Researcher: The target is an ANTAR domain-containing protein from Nocardia: MTIYTTDDWCMTSDRSHESAVRVADGWTLAWRCSWLPDRLLTRAQALAAMVLAEIVADGGCQHDERLQGRVIASAGELGIPVEQAVFVLSRRRSA

The starting design is an antibody Fv, numbered sequentially along each chain: VH: EVTLKESGPALVKPTQTLTLTCTFSGFSLSDSDIQVGWIRQPPGKALEWLANIDNKDNKFYNPSLKNRLTISKDTSKNQVVLTMTNMDPVDTATYYCARQENDAFAVWGQGTMVTVSS VL: DIQMTQSPSSLSASVGDRVTITCLASEDILNYLAWYQQKPGKAPKLLIYAASFLQSGVPSRFSGSGSGTDYTLTISSLQPEDFATYYCQQDVLAPLTFGGGTKVEIK

In silico complex, binder last:
Amino acid sequence: MTIYTTDDWCMTSDRSHESAVRVADGWTLAWRCSWLPDRLLTRAQALAAMVLAEIVADGGCQHDERLQGRVIASAGELGIPVEQAVFVLSRRRSA
Amino acid sequence: EVTLKESGPALVKPTQTLTLTCTFSGFSLSDSDIQVGWIRQPPGKALEWLANIDNKDNKFYNPSLKNRLTISKDTSKNQVVLTMTNMDPVDTATYYCARQENDAFAVWGQGTMVTVSS
Amino acid sequence: DIQMTQSPSSLSASVGDRVTITCLASEDILNYLAWYQQKPGKAPKLLIYAASFLQSGVPSRFSGSGSGTDYTLTISSLQPEDFATYYCQQDVLAPLTFGGGTKVEIK
């Protein structure tokens, strides 16, 4: 699973419908992610948000220690509890 | 046993198009967690990722080379093909194909040396 | 692009030594880190994936650690077959990028 970017303006995933976009040039807090709409993010936080979205969409993290470690690292970068992140993302899966 | 093997020309002239074939056995590109990628290594230098392809025919390219690369697959032949246009002496390298699993290149071919020279 | 910087670029060690190699990412790669071993004239061999997970068939003297931007490969007791070049690689954000390598030589 790898996050893809278009000219450093957008982050997308082939596993999740969530996306992140850069909404300002030259600013540290310049990114917005679809599942965190009320929060401006650094580039590192946007990447972490996209990684979380991708792992939750894949659905295997409870069975895979490497994915659990990445969930913990990504939630730490965002400063939110793992359980809260998983809860929000699980409700946003496509119907 | 999973194996991959690169084949193609050992010598190409500048401006020519390089076509490399990766023939693999012991798996198919039917698993959504499996990709086949191409990586090159100039003599005495670091590894450089070129492209990946997955089971759904999604194709991923190094942006620095995107206009020169085409990756494709033939699942009936267990082959992945890389085409690189407008070859230059700087492209002289050993070219590897590799199976990516668990977000790492777990199984590699032996590599094929491609020299670009007049 | 995420730049991967390895240190040292080379080192000399004796059989039985504990060896550590470091890899610094230009940004947090969230444990999307692999380590490879390469001997002259051979393809790379995967040692460690997801920062700390040992690939099947790799001796337990190899271990990976670290988080964020800082990652380490450790060989607890160097063996004659471990003299090689080692590469780190990130897989969180395309393009996939490798470190410049660390050559481990016999003293």

How does it sit?

Modeller: All structures and binding outcomes here come from computed models of the complex, not from measurement. VL Leu30 and Tyr32, in CDR-L1, lie against the target's helices around Val51, while VL Tyr49, Ala50 and Phe53 gather at target Arg66. CDR-L3 pairs its backbone with the target strand at Ile3. Salt bridges join VH Asp103 to target Arg66 and Arg70, VH Asp33 to target Arg15, and VL Glu27 to target Arg43.

Researcher: What does VL Phe53Gln do in CDR-L2?

Modeller: Predicted affinity decreases sharply. The ring rests against target Glu65 and Arg66, and with glutamine the antibody cannot be placed reliably. A flat aromatic face probably covers the carbon stems of those charged residues better than a flexible amide does.

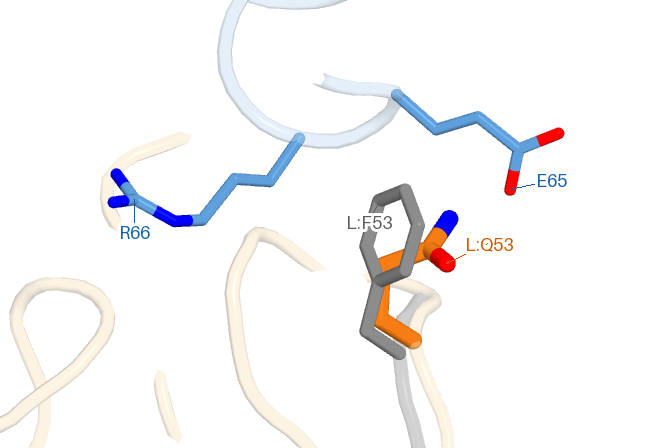
VL Phe53Gln beside target Glu65 and Arg66, with the old side chain gray, the new one orange and target residues blue. Throughout, dashed lines are the polar contacts of just the one model drawn; some don't hold up in repeat predictions, and the text doesn't count them.

Researcher: And VH Asp33Gln + VL Leu96Tyr?

Modeller: The pair is predicted to improve binding and becomes the current lead. In CDR-H1, glutamine gives up the salt bridge to target Arg15 but removes a negative charge near target Asp58. In CDR-L3, leucine only grazes target Thr2, whereas tyrosine hydrogen-bonds to the backbone of target Met1. Less repulsion, the new bond or both could be responsible.

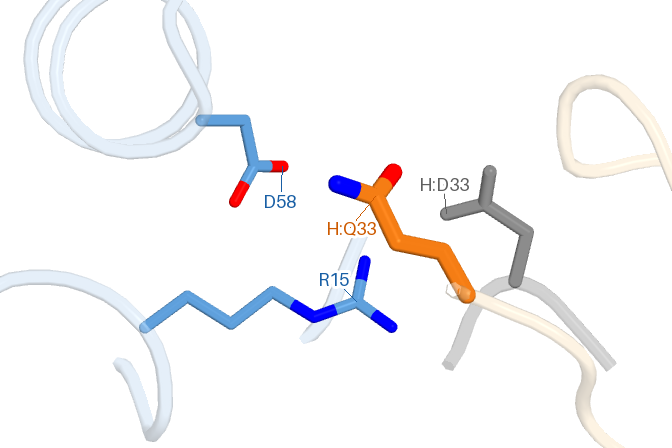
VH Asp33Gln with target Arg15 and Asp58.

Researcher: How about VL Glu27Asp + VL Val92Trp?

Modeller: This is predicted to destabilize the complex severely, leaving no trustworthy pose. The shorter acid may fall short of target Arg43, and tryptophan may not fit where valine meets target Leu47, but the effects cannot be separated.

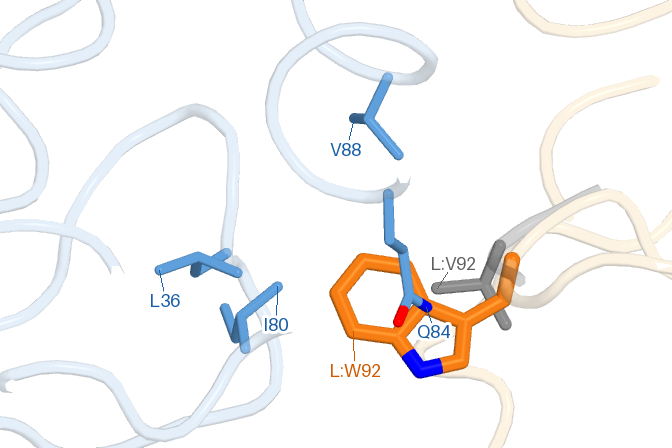
VL Val92Trp, with the old binder overlaid on the new pose, near target Leu36, Ile80, Gln84 and Val88.

Researcher: What happens with VL Asn31Leu?

Modeller: Predicted affinity increases, making this the current lead. Asparagine at this CDR-L1 position hardly reaches target Gly69 and Arg70. Leucine packs against both and against target Ala73, while its backbone hydrogen-bonds to Arg70. Small glycine and alanine residues leave a helix surface open, which likely suits a nonpolar side chain.

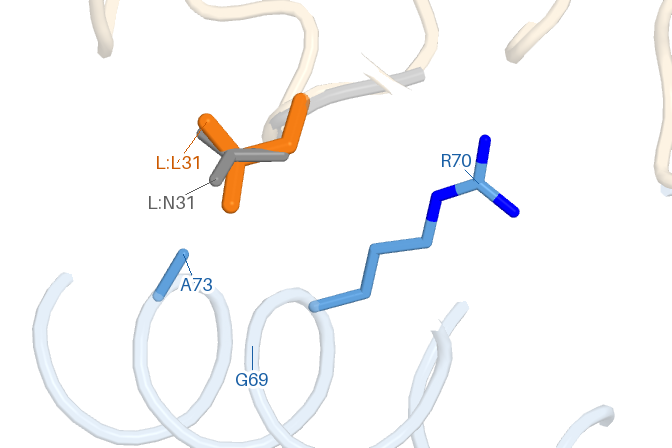
VL Asn31Leu with target Gly69, Arg70 and Ala73.

Researcher: What about VL Tyr49Trp + VL Ala50Tyr?

Modeller: They are predicted to impair binding greatly. Framework position 49 still meets target Arg66, but position 50 shifts its contact from Arg66 to target Arg70. VL Leu30 trades target Val51 and Ala73 for Leu47 and Glu77, and VL Leu31 leaves target Gly69, suggesting that the rings unseat CDR-L1.

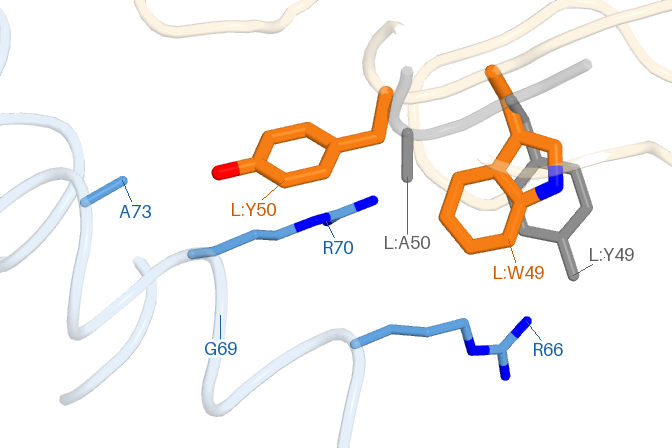
VL Tyr49Trp + VL Ala50Tyr with target Arg66, Gly69, Arg70 and Ala73.

Researcher: And VL Tyr49Trp + VL Ala50Trp?

Modeller: Predicted affinity decreases against the current lead, though less steeply. Tryptophan at 50 reaches target Arg70 while keeping Arg66. Hydrogen bonds form elsewhere, but VL Leu31 loses its backbone bond to target Arg70 and VL Phe53 leaves target Glu65. Since tryptophan costs less than tyrosine at 50, size alone is no explanation.

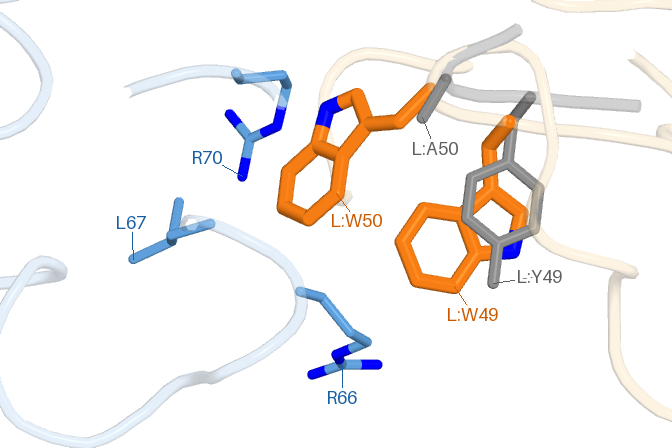
VL Tyr49Trp + VL Ala50Trp with target Arg66, Leu67 and Arg70.

Researcher: How does VH Asp103Leu + VL Tyr32Trp fare?

Modeller: It is predicted to destabilize the complex strongly. The CDR-H3 aspartate bonds to the target's Met1 backbone and pairs with Arg70; leucine can do neither. Tryptophan keeps the tyrosine's contacts and adds target Ile55, but VL Leu31 loses its backbone bond. The lost polar interactions plausibly outweigh the added packing.

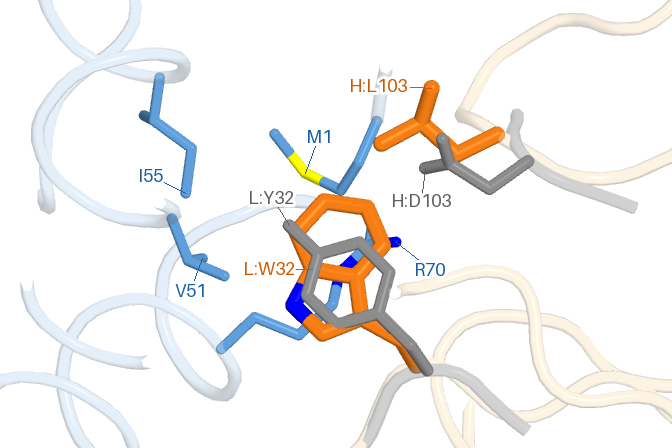
VH Asp103Leu + VL Tyr32Trp with target Met1, Val51, Ile55 and Arg70.

Researcher: What of VH Asp103Asn + VL Leu30Thr?

Modeller: Predicted affinity decreases steeply, and the pose becomes uncertain. Asparagine removes the charge facing target Arg70. Threonine is shorter and more polar than the leucine spanning target Ala48, Val51, Ala73 and Ser74. Either loss could matter.

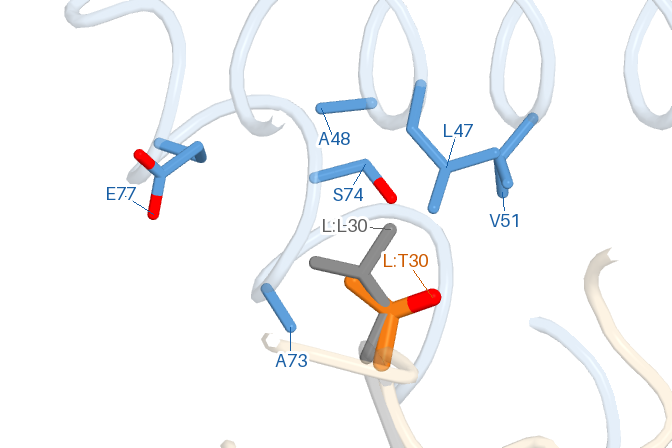
VL Leu30Thr with target Leu47, Ala48, Val51, Ala73, Ser74 and Glu77.

Researcher: And VL Tyr49Leu + VL Val92Thr?

Modeller: This design is predicted to impair binding severely. The new residues still meet target Arg66 and Leu47 respectively, and only the contact of VL Leu93 with target Thr5 disappears. Losing a ring beside arginine or putting a hydroxyl against leucine may hurt, but the contacts don't explain so large a drop.

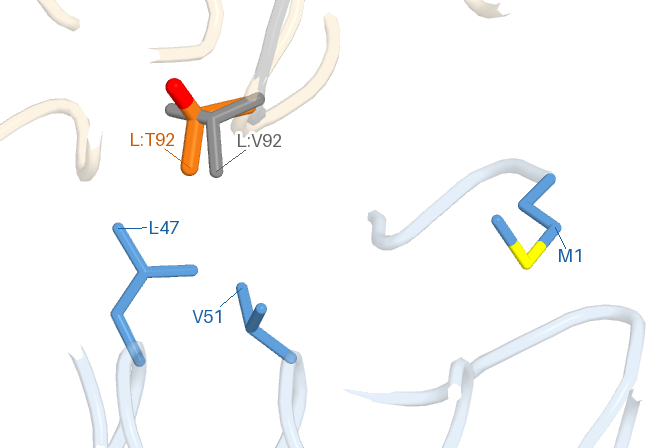
VL Val92Thr with target Met1, Leu47 and Val51.

Researcher: What does VH Gln33Asn do?

Modeller: Predicted affinity is about unchanged, so glutamine stays. Both neutral amides only brush target Arg15 in this comparison, which may be why their length matters little.

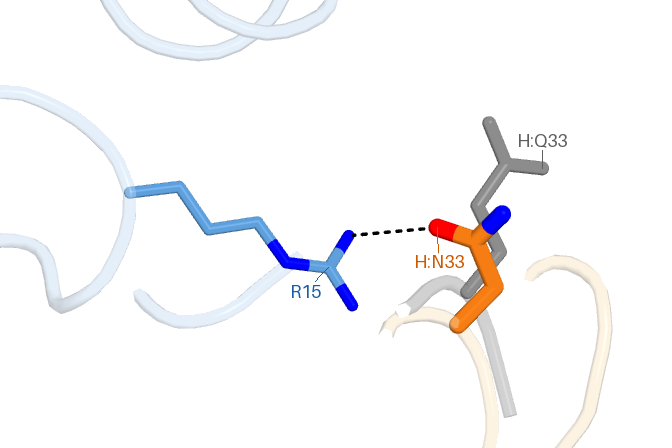
VH Gln33Asn beside target Arg15.

Researcher: How about VH Ser32Trp + VL Asp91Ile?

Modeller: Predicted binding holds roughly level, and neither mutation is kept. Tryptophan in CDR-H1 retains the backbone hydrogen bond to target Arg15 and adds packing against it and target Asp58. Position 91, in CDR-L3, makes only glancing contact before and after. The mutations may each be neutral, or they may cancel.

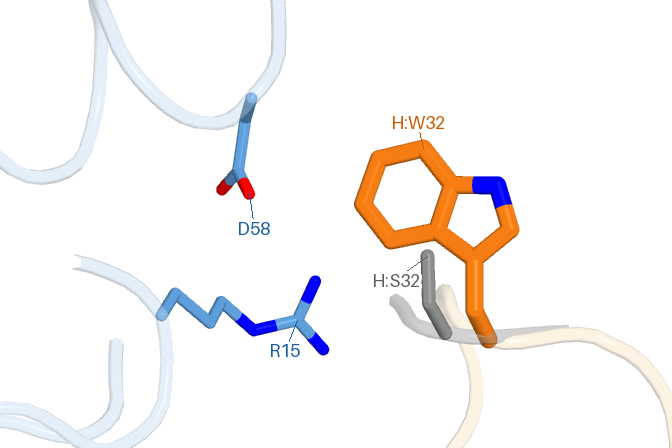
VH Ser32Trp with target Arg15 and Asp58.

Researcher: What about VH Phe60His + VL Leu93Ile?

Modeller: Together they are predicted to stabilize the complex, and the design becomes the current lead. Histidine in CDR-H2 lets go of target Thr2 but stays against Tyr4 and Asp14, adding a hydrogen bond to Asp14 that a phenyl ring cannot make. Isoleucine keeps target Ile3 and Leu47 while dropping Tyr4 and Thr5. The new bond is a plausible cause, though neither mutation is seen alone.

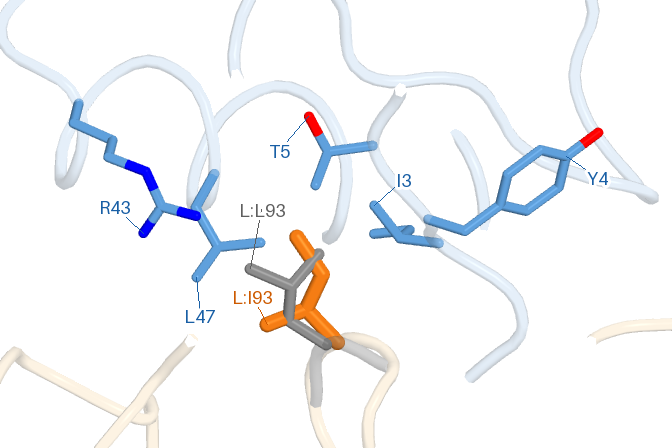
VL Leu93Ile with target Ile3, Tyr4, Thr5, Arg43 and Leu47.

Researcher: And VL Tyr32Phe + VL Ile93His?

Modeller: There is a large decrease in predicted affinity, with no dependable pose. Phenylalanine removes the hydroxyl from a ring lying among target Met1, Val51 and Arg70. Histidine brings polarity to where isoleucine meets target Ile3 and Leu47. Either might disturb the fit.

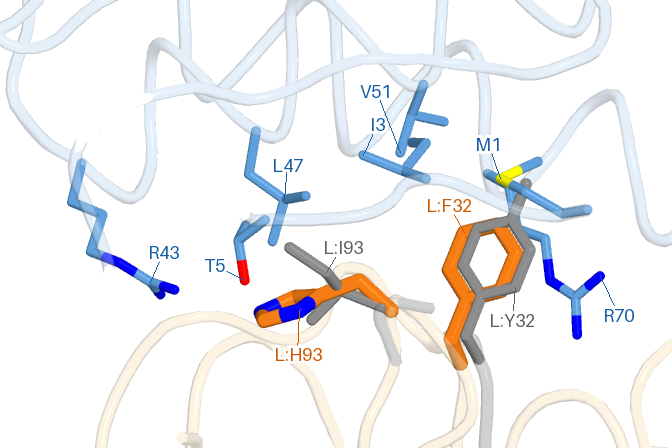
VL Tyr32Phe + VL Ile93His with target Met1, Ile3, Leu47, Val51 and Arg70.

Researcher: What happens with VL Ile93Trp?

Modeller: It is predicted to impair binding greatly. Tryptophan keeps target Leu47 and reaches Thr5, Met11 and Arg43, but leaves Ile3. Its neighbor, VL Ala94, also loses its backbone hydrogen bond to target Ile3. The bulky ring apparently pries CDR-L3 off the strand, a cost its wider contact does not repay.

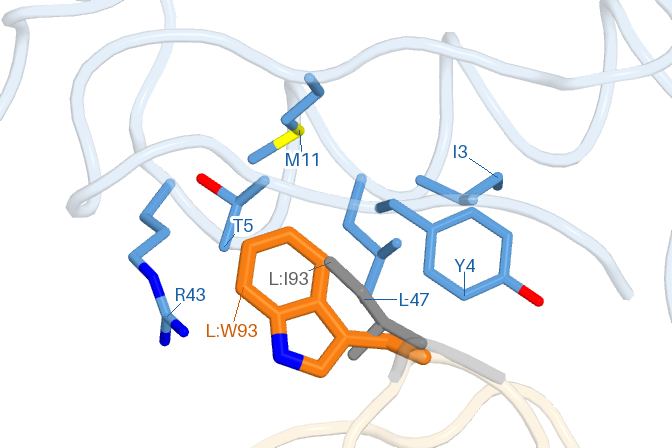
VL Ile93Trp with target Ile3, Thr5, Met11, Arg43 and Leu47.

Researcher: How does VL Leu31Gln + VL Ala50Gln fare?

Modeller: The pair is predicted to destabilize the complex markedly. Position 31 loses its packing on target Gly69 and its backbone bond to Arg70, while position 50 extends from target Arg66 to Arg70. VH Asn102 and Asp103, which both bond to target Arg66 in the current lead, lose those bonds. The disruption seems to spread into CDR-H3.

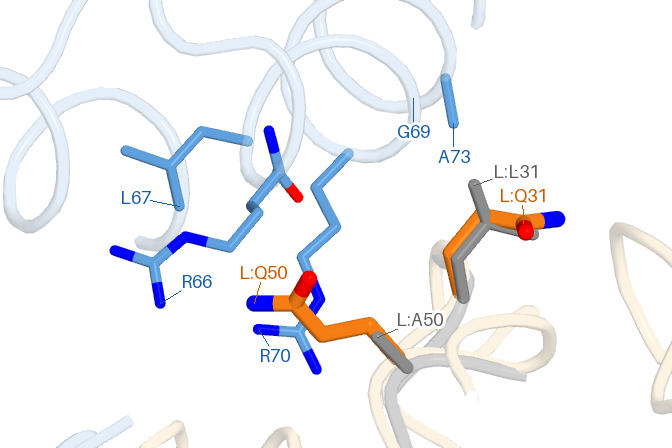
VL Leu31Gln + VL Ala50Gln with target Arg66, Gly69, Arg70 and Ala73.

Researcher: What of VH Asp103Leu + VL Asp91Glu?

Modeller: Predicted affinity decreases. Leucine rests on target Arg66 but forfeits the salt bridges to it and Arg70, along with the bond to Met1. VL Asp91 pairs with target Arg70 in the current lead, whereas glutamate only skims Met1. VH Asn102 also loses target Arg66. Leaving these arginines without their partners is the likely cost.

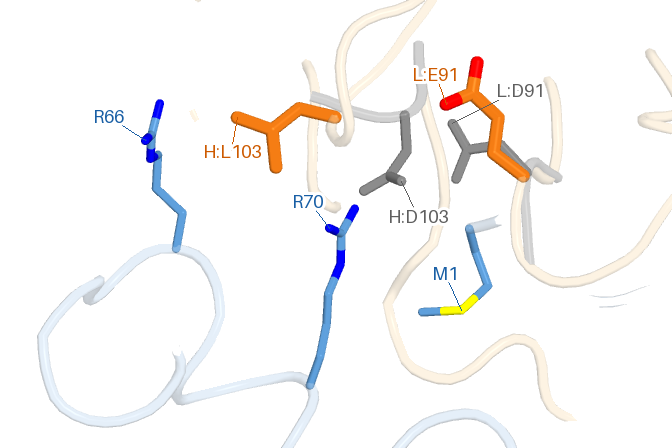
VH Asp103Leu + VL Asp91Glu with target Met1, Arg66 and Arg70.

Researcher: And VH Ser32Ile + VH Asp103Asn?

Modeller: This is predicted to impair binding. Position 32 scarcely meets target Arg15 either way. Asparagine hydrogen-bonds to target Arg70, but the aspartate's salt bridges and bond to target Met1 vanish, and VH Asn102 leaves target Arg66. That points to the missing charge without isolating it.

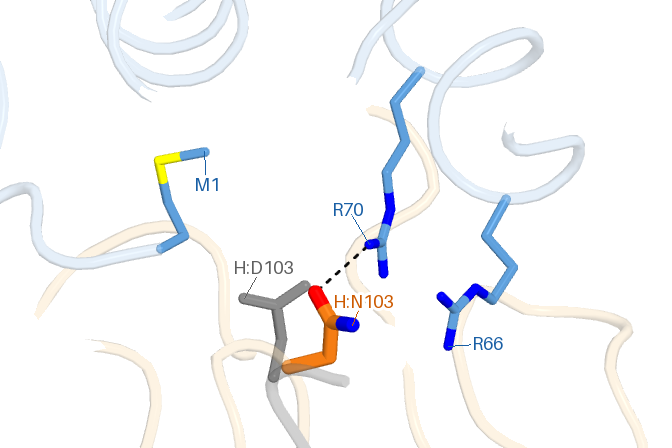
VH Asp103Asn with target Met1, Arg66 and Arg70.

Researcher: Which design is best overall?

Modeller: The one carrying VH Asp33Gln + VH Phe60His + VL Asn31Leu + VL Leu93Ile + VL Leu96Tyr. Its predicted affinity is far above the starting design's, and its interface is modeled with confidence, with VH Gln33 now hydrogen-bonded to target Arg15.

Its sequence is: VH: EVTLKESGPALVKPTQTLTLTCTFSGFSLSDSQIQVGWIRQPPGKALEWLANIDNKDNKHYNPSLKNRLTISKDTSKNQVVLTMTNMDPVDTATYYCARQENDAFAVWGQGTMVTVSS VL: DIQMTQSPSSLSASVGDRVTITCLASEDILLYLAWYQQKPGKAPKLLIYAASFLQSGVPSRFSGSGSGTDYTLTISSLQPEDFATYYCQQDVIAPYTFGGGTKVEIK

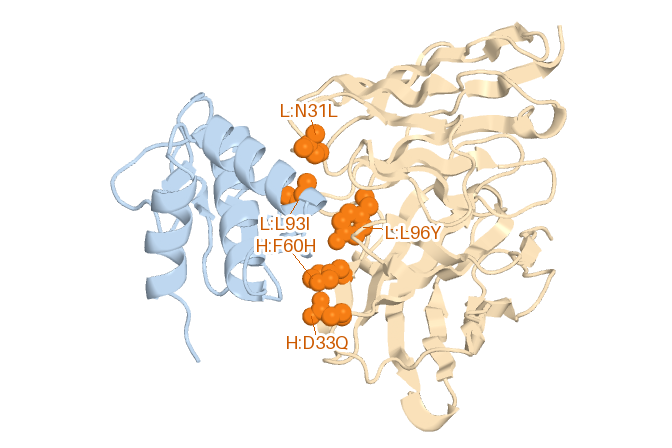
The whole final complex, with the target pale blue, the binder pale orange and side chains that differ from the start as orange spheres.

Researcher: So what does this target want from a binder?

Modeller: On the target's helices, the predictions favor nonpolar cover. Single mutations support leucine at VL 31, over target Gly69 and Arg70, and phenylalanine at VL 53, against target Glu65 and Arg66. Near the target's strand, they favor an aliphatic side chain at VL 93 that lets VL Ala94 keep its backbone bond to target Ile3.

Paired mutations give less direct support to the rest. They favor aspartate at VH 103 for target Arg66 and Arg70, since every design replacing it falls behind. They also favor hydrogen-bonding rings, histidine at VH 60 for target Asp14 and tyrosine at VL 96 for target Met1, and a neutral amide at VH 33. VL Leu30, Tyr32, Tyr49 and Val92 appear worth keeping for their packing.

The predictions disfavor designs that enlarge VL Ala50, put tryptophan at VL 92 or 93, or bring polar side chains into the nonpolar contacts. Touching more of the target is not expected to help when it costs existing backbone bonds and salt bridges.